# Designing a minibinder against a Blastomonas monooxygenase

The target is an antibiotic biosynthesis monooxygenase from unclassified Blastomonas, possibly a single domain of it.

Target sequence: MNSAIQILLKLVVAADQEAAWRSLMTEMISSTETEPCTVLYEWYADAARGTWHIHERYADRDACDTHVDGFIANFGERFLGLAESVDVTVYGDPSAKVREILAGLRPTYFELVGGFART

Starting binder: MTREEFKEELREAIEELREKVLEKADNVSEEQLESALETLDDLEEEGIEILDSMDEDDEDFEDEAEIFVTFNIRVAIYLASKELRRQ

Folding the sequences together gives this model.
Amino acid sequence: MNSAIQILLKLVVAADQEAAWRSLMTEMISSTETEPCTVLYEWYADAARGTWHIHERYADRDACDTHVDGFIANFGERFLGLAESVDVTVYGDPSAKVREILAGLRPTYFELVGGFART
Amino acid sequence: MTREEFKEELREAIEELREKVLEKADNVSEEQLESALETLDDLEEEGIEILDSMDEDDEDFEDEAEIFVTFNIRVAIYLASKELRRQ
Repeated sequence: MNSAIQILLKLVVAADQEAAWRSLMTEMISSTETEPCTVLYEWYADAARGTWHIHERYADRDACDTHVDGFIANFGERFLGLAESVDVTVYGDPSAKVREILAGLRPTYFELVGGFART
Repeated sequence: MTREEFKEELREAIEELREKVLEKADNVSEEQLESALETLDDLEEEGIEILDSMDEDDEDFEDEAEIFVTFNIRVAIYLASKELRRQ
């Protein structure tokens, strides 16, 4: 568990783009569900304000790399075209590749200090 | 493509974005304009540094550099647009 990578995304979607956003969400969840080492992938909304949180947990760096590669290849352009005010928080120590890909979004990084997750 | 060719692709894309940002100069405040242009300059500089850090001899270099440049341009569009709307 101490090799797990978690990502928390916080963002806003304009009301007139919510339908396109929900369609994208459905596609991304279906695609991500095929990844055997993605442990958790949950999308949360405060629909009245158009604010969204996405919680992601990957078993290790390789799982995170696999997900990020798929995201970039299949969804990245649509995601950034619809999401506003993207705030990225990363828990753990992802690969250099993931750090480089995410760099422009200015993620905040946190180290695991203690605790556990049941799997 | 070589590392230098990917760098040039990034520079050209950022220059196109600068031109588009400047086209909006009459529709935004000076602070929004300056912030958007500074954001583009920072992303270009950081993108060049990241490309310099990649191993050009790696068999995956071309694929990884292409993914990075393509996504970085998309991030630049997103961030510049955000700065032009900043209150």

All structures and binding effects described here are computed predictions, not measurements.

## The binder's second and third helices

If E46→D, I50→L, I67→Q and Y78→W are introduced into the starting design, the predicted verdict for binding is a large impairment. The shorter D46 loses the salt bridge to target R106, and Q67 moves from target I72 to A73. W78 stays against target S85 and V86 but trades hydrogen bonds to their backbone for one to A83, while L50 still meets target E100. No single mutation can be blamed, and the start remains the running best.

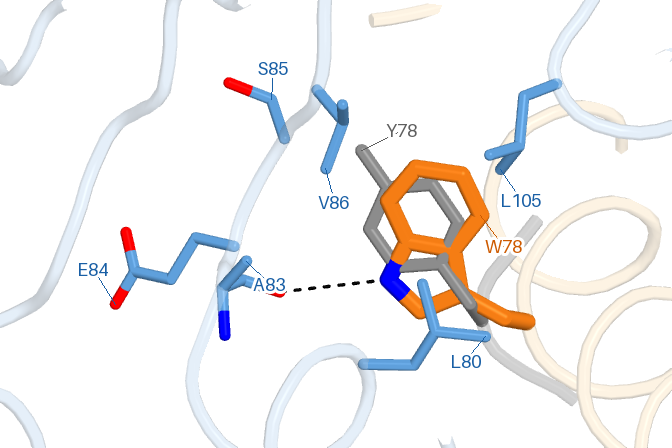
Y78→W beside target L80, A83, S85, V86 and L105, with the old side chain in gray, the new one in orange and target residues in blue. Dashes in these pictures mark polar contacts in a single prediction; the text follows the consensus of the predictions, so the two can differ.

Carrying D42→H, L43→K, I67→W and F71→L, the binder forms an interaction predicted to be far weaker than that of the running best. The candidate cannot be placed reliably on the target and is dropped. Positions 42 and 43 had little contact, whereas binder F71 sat in a hydrophobic patch formed by the target's own F71, I72, L80, I101 and L105. Shrinking it while enlarging nearby position 67 may spoil that fit.

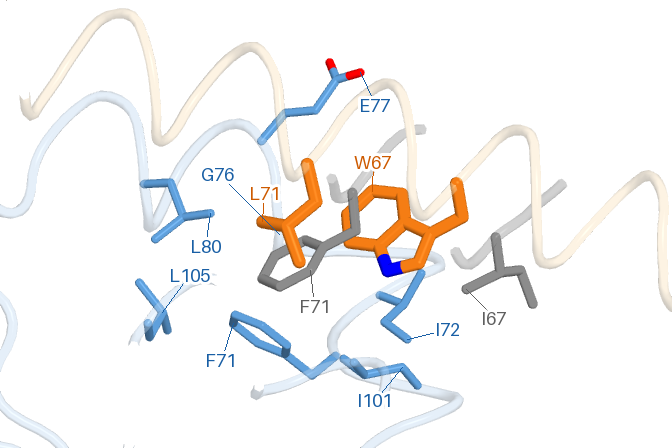
F71→L and I67→W with target F71, I72, L80, I101 and L105.

I67→T, when placed in the running best, shifts predicted binding favorably by a large margin. Threonine keeps the contact with target I72. Elsewhere, binder R85 gains a hydrogen bond to the backbone of target E84, and binder Y78 loses its bond to S85. A smaller branched side chain may let the helix seat better, though the contacts do not explain so large a gain. T67 is carried forward.

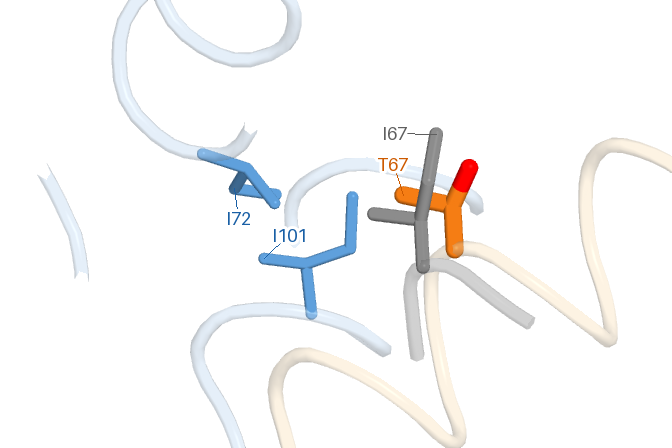
I67→T next to target I72 and I101.

Should E64→N and S81→R be made, recognition of the target is expected to improve. N64 rests against target K97, which the glutamate only grazed. Where serine made no lasting contact, the long R81 lies over target G81 and hydrogen-bonds to the backbone of L80 and A83, although binder R85 gives up its bond to E84. Either mutation could be responsible, and both join the running best.

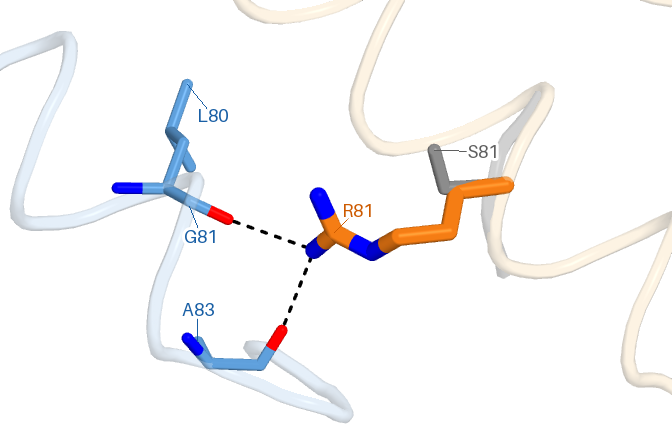
S81→R with target L80, G81 and A83.

## The hydrophobic patch and the neighboring strand

If M54→R and F71→R are introduced, the computed verdict is a severe impairment. No dependable binding arrangement emerges, and neither mutation is kept. Binder M54 only brushed target E100, so the likelier cause is the charge brought into the hydrophobic patch at position 71.

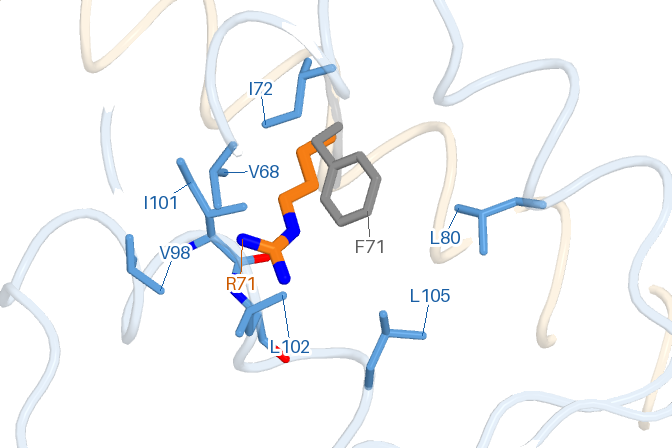
F71→R, laid onto the earlier design's pose, among target V68, I72, L80, V98, I101, L102 and L105.

Carrying M54→E, F71→E, V75→E and Y78→F, the binder is predicted to interact far more weakly than the running best. Its position on the target is again uncertain, and the candidate is set aside. Carboxylates replace both the ring in the patch and the valine against target G104 and L105. Stripping water from those charges is probably costly, though the mutations are not separated here.

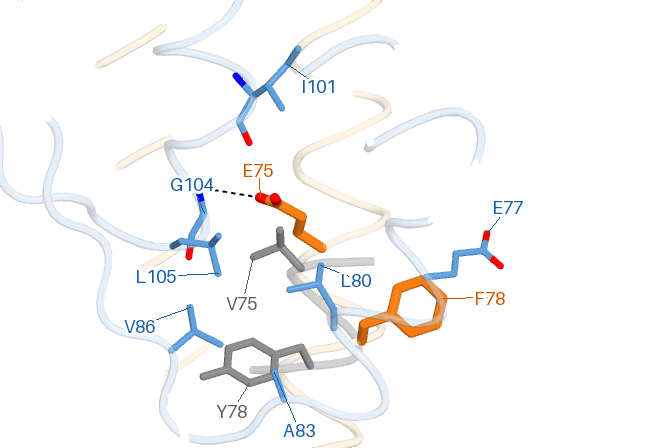
Y78→F and V75→E with target L80, A83, V86, I101, G104 and L105.

Y78→F, when placed alone in the running best, leaves predicted binding about where it was. The hydrogen bond to the backbone of target V86 goes with the hydroxyl, but the ring still covers L80, S85, V86 and L105 and now meets A83 and E84. The ring therefore seems to matter more than the hydroxyl. Y78 stays.

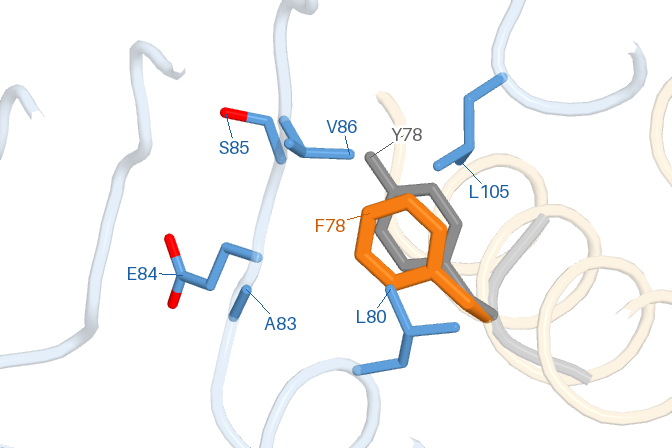
Y78→F against target L80, A83, E84, S85, V86 and L105.

Should F71→K be made, modelled recognition of the target deteriorates sharply. This mutation alone is enough to leave the binder without a credible placement, so it is discarded. Lysine's hydrocarbon stem apparently cannot compensate for an ammonium group among nonpolar residues, which agrees with the arginine and glutamate candidates.

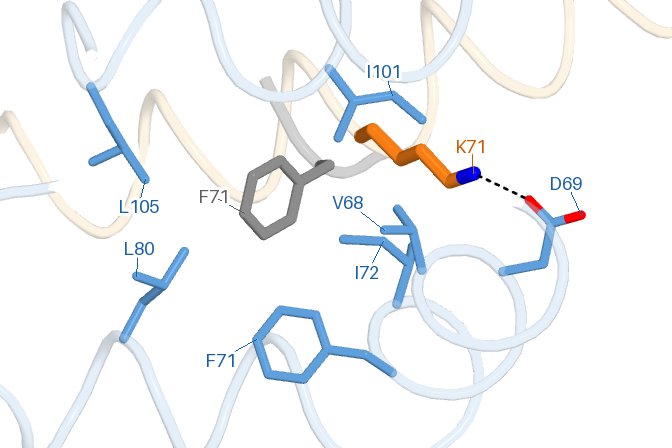
F71→K among target V68, F71, I72, L80, I101 and L105.

## The patch and its rim

If M54→Q, T67→V, F71→M and R74→F are introduced, the predicted verdict is an improvement. Q54 hydrogen-bonds to target E100, and V67, shaped like threonine but nonpolar, touches target I101 as well as I72. Flexible, uncharged M71 keeps the patch contacts except L105. F74 exchanges a salt bridge with target E77 for close contact with G76 and E77, and binder T70 now meets I72. The gain belongs to the set, and all four mutations are carried forward.

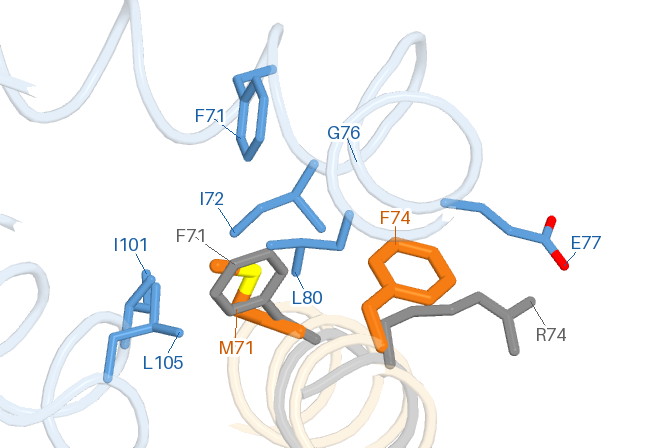
F71→M and R74→F with target F71, I72, G76, E77, L80 and I101.

Carrying I50→T and Y78→F, the binder forms an interaction that roughly matches the running best in predicted strength. T50 lies against target E100 as isoleucine did, and F78 again swaps a backbone hydrogen bond for wider ring contact. Position 50 appears to tolerate some polarity. Neither mutation is adopted.

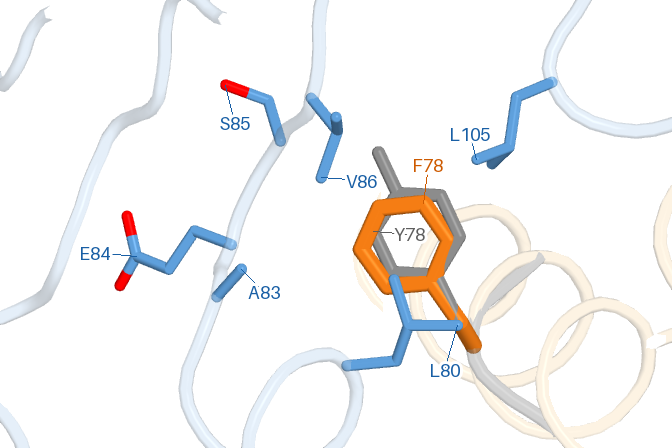
Y78→F beside target L80, S85, V86 and L105.

F68→H, F74→T, V75→I and R81→Q, when placed in the running best, shift predicted binding very unfavorably. H68 hardly reaches target E100, T74 leaves G76 and E77 for L80, and Q81 loses arginine's backbone hydrogen bonds. I75 keeps valine's partners, but binder N64 detaches from target K97 and M71 from L80. The cost may be spread along the helix, and the candidate is dropped.

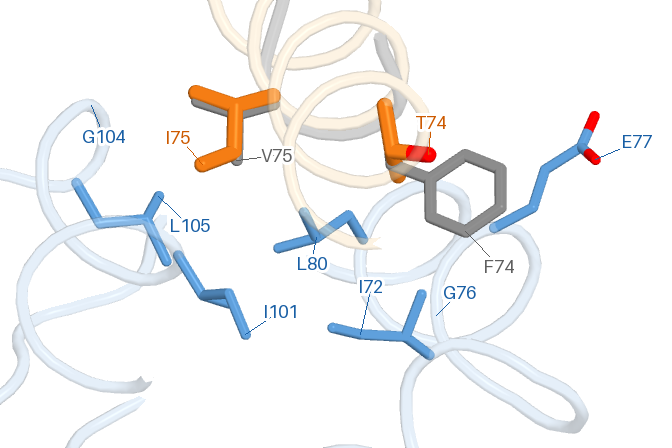
V75→I and F74→T with target G76, E77, L80, G104 and L105.

## The strand edge and the flanking helix

Should R85→N be made, recognition of the target is predicted to continue essentially unaltered. Binder R85 has only a glancing contact with target E84 in the running best, and asparagine has none that persists, so there is apparently little to lose. R85 is retained.

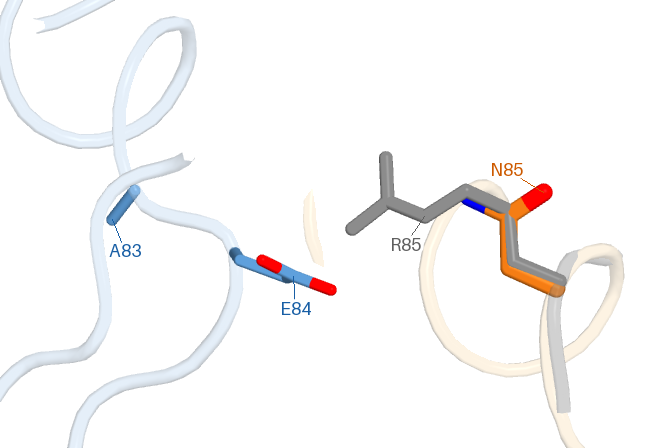
R85→N near target A83 and E84.

If E46→D and Y78→V are introduced, the computed verdict is an impairment. As in the first candidate, D46 makes no salt bridge with target R106, presumably for lack of reach. V78 touches only target L80, giving up S85, V86 and L105, and binder R81 loses its hold on G81 and A83. Either mutation could account for the decline, and neither is kept.

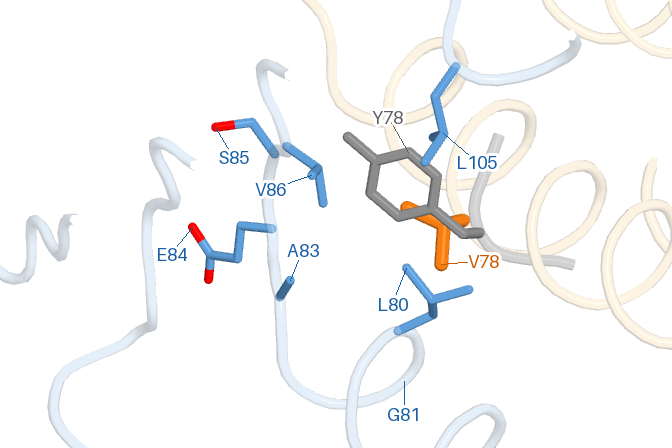
Y78→V with target L80, G81, A83, S85, V86 and L105.

Carrying M71→F and Y78→F, the binder is expected to interact about as strongly as the running best. Binder F71 regains target L105, binder T70 loses I72, and F78 behaves as before. Since Y78→F alone made little difference earlier, methionine and phenylalanine look about equally suitable at position 71. The running best is unchanged.

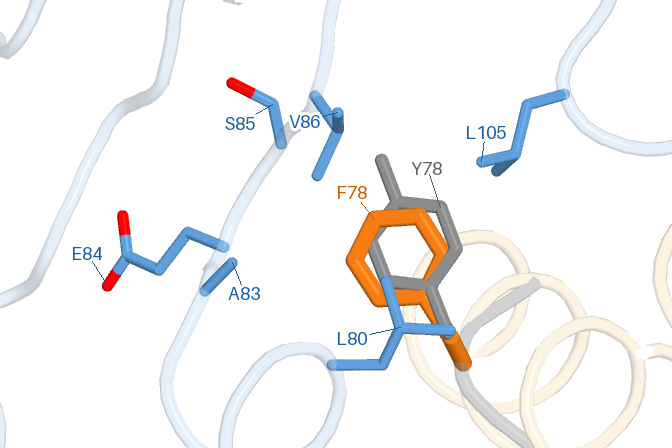
Y78→F alongside target L80, A83, E84, S85, V86 and L105.

I50→V, when placed in the running best, leaves modelled binding much where it was. Valine still meets target E100, as threonine did, so isoleucine's extra carbon seems to add little. I50 stays.

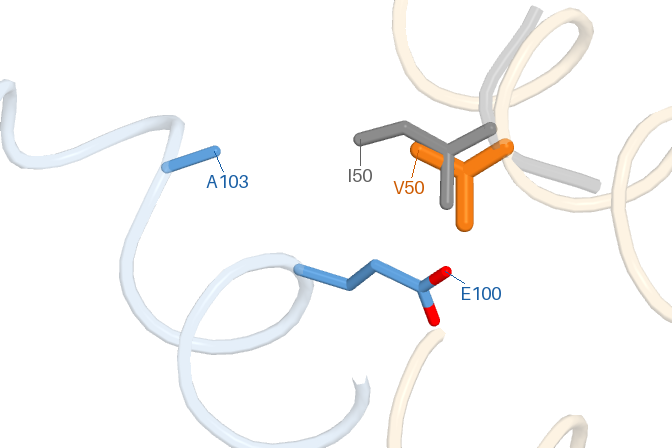
I50→V near target E100 and A103.

Should L43→K, F68→L, Y78→Q and L79→V be made, predicted recognition deteriorates greatly. New hydrogen bonds form to the target backbone, from K43 to G104 and from Q78 to A83 and E84. L68 adds target I101, while V79 loses a marginal touch on G104. However, Q78 abandons target S85, V86 and L105, and binder I50 and N64 lose E100 and K97. The new polar contacts seem unable to replace the lost packing, and the candidate is not kept.

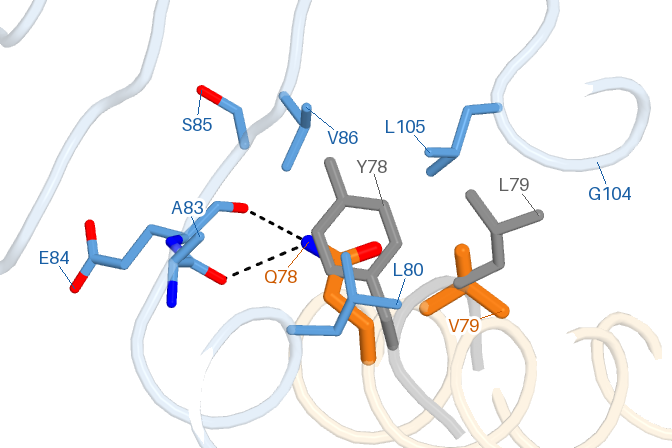
Y78→Q and L79→V with target L80, A83, E84, V86, G104 and L105.

## What this target wants

The overall best design carries M54→Q, E64→N, I67→V, F71→M, R74→F and S81→R. Its interface is modelled with confidence, and it is predicted to bind far better than the start.

Final binder: MTREEFKEELREAIEELREKVLEKADNVSEEQLESALETLDDLEEEGIEILDSQDEDDEDFEDNAEVFVTMNIFVAIYLARKELRRQ

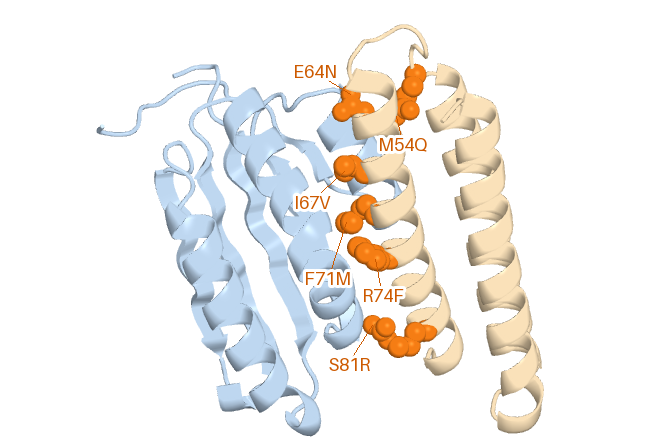
The whole final complex, with the target in pale blue, the binder in pale orange and side chains that differ from the start as orange spheres.

The predictions favor an interface carried by the binder's third helix. At its center they favor methionine or phenylalanine at position 71, facing target F71, I72, L80 and I101. Beside it belong a small branched residue at 67, threonine or valine, against target I72, and tyrosine or phenylalanine at 78, against target L80, S85, V86 and L105. Binder F68, F74 and V75 extend this surface, though none is tested alone.

Around the rim, the favored design pairs binder E46 with target R106, Q54 with E100, N64 with K97, and R81 with the backbone of L80 and A83. Their individual contributions remain unresolved. Position 50 accepts isoleucine, valine or threonine, and position 85 accepts arginine or asparagine.

The clearest thing to avoid is a charge at position 71. Leucine there, glutamine or tryptophan at 67, glutamate at 75, aspartate at 46, and valine, glutamine or tryptophan at 78 also appear only in candidates predicted to bind worse, but always alongside other mutations, so the case against each is less certain.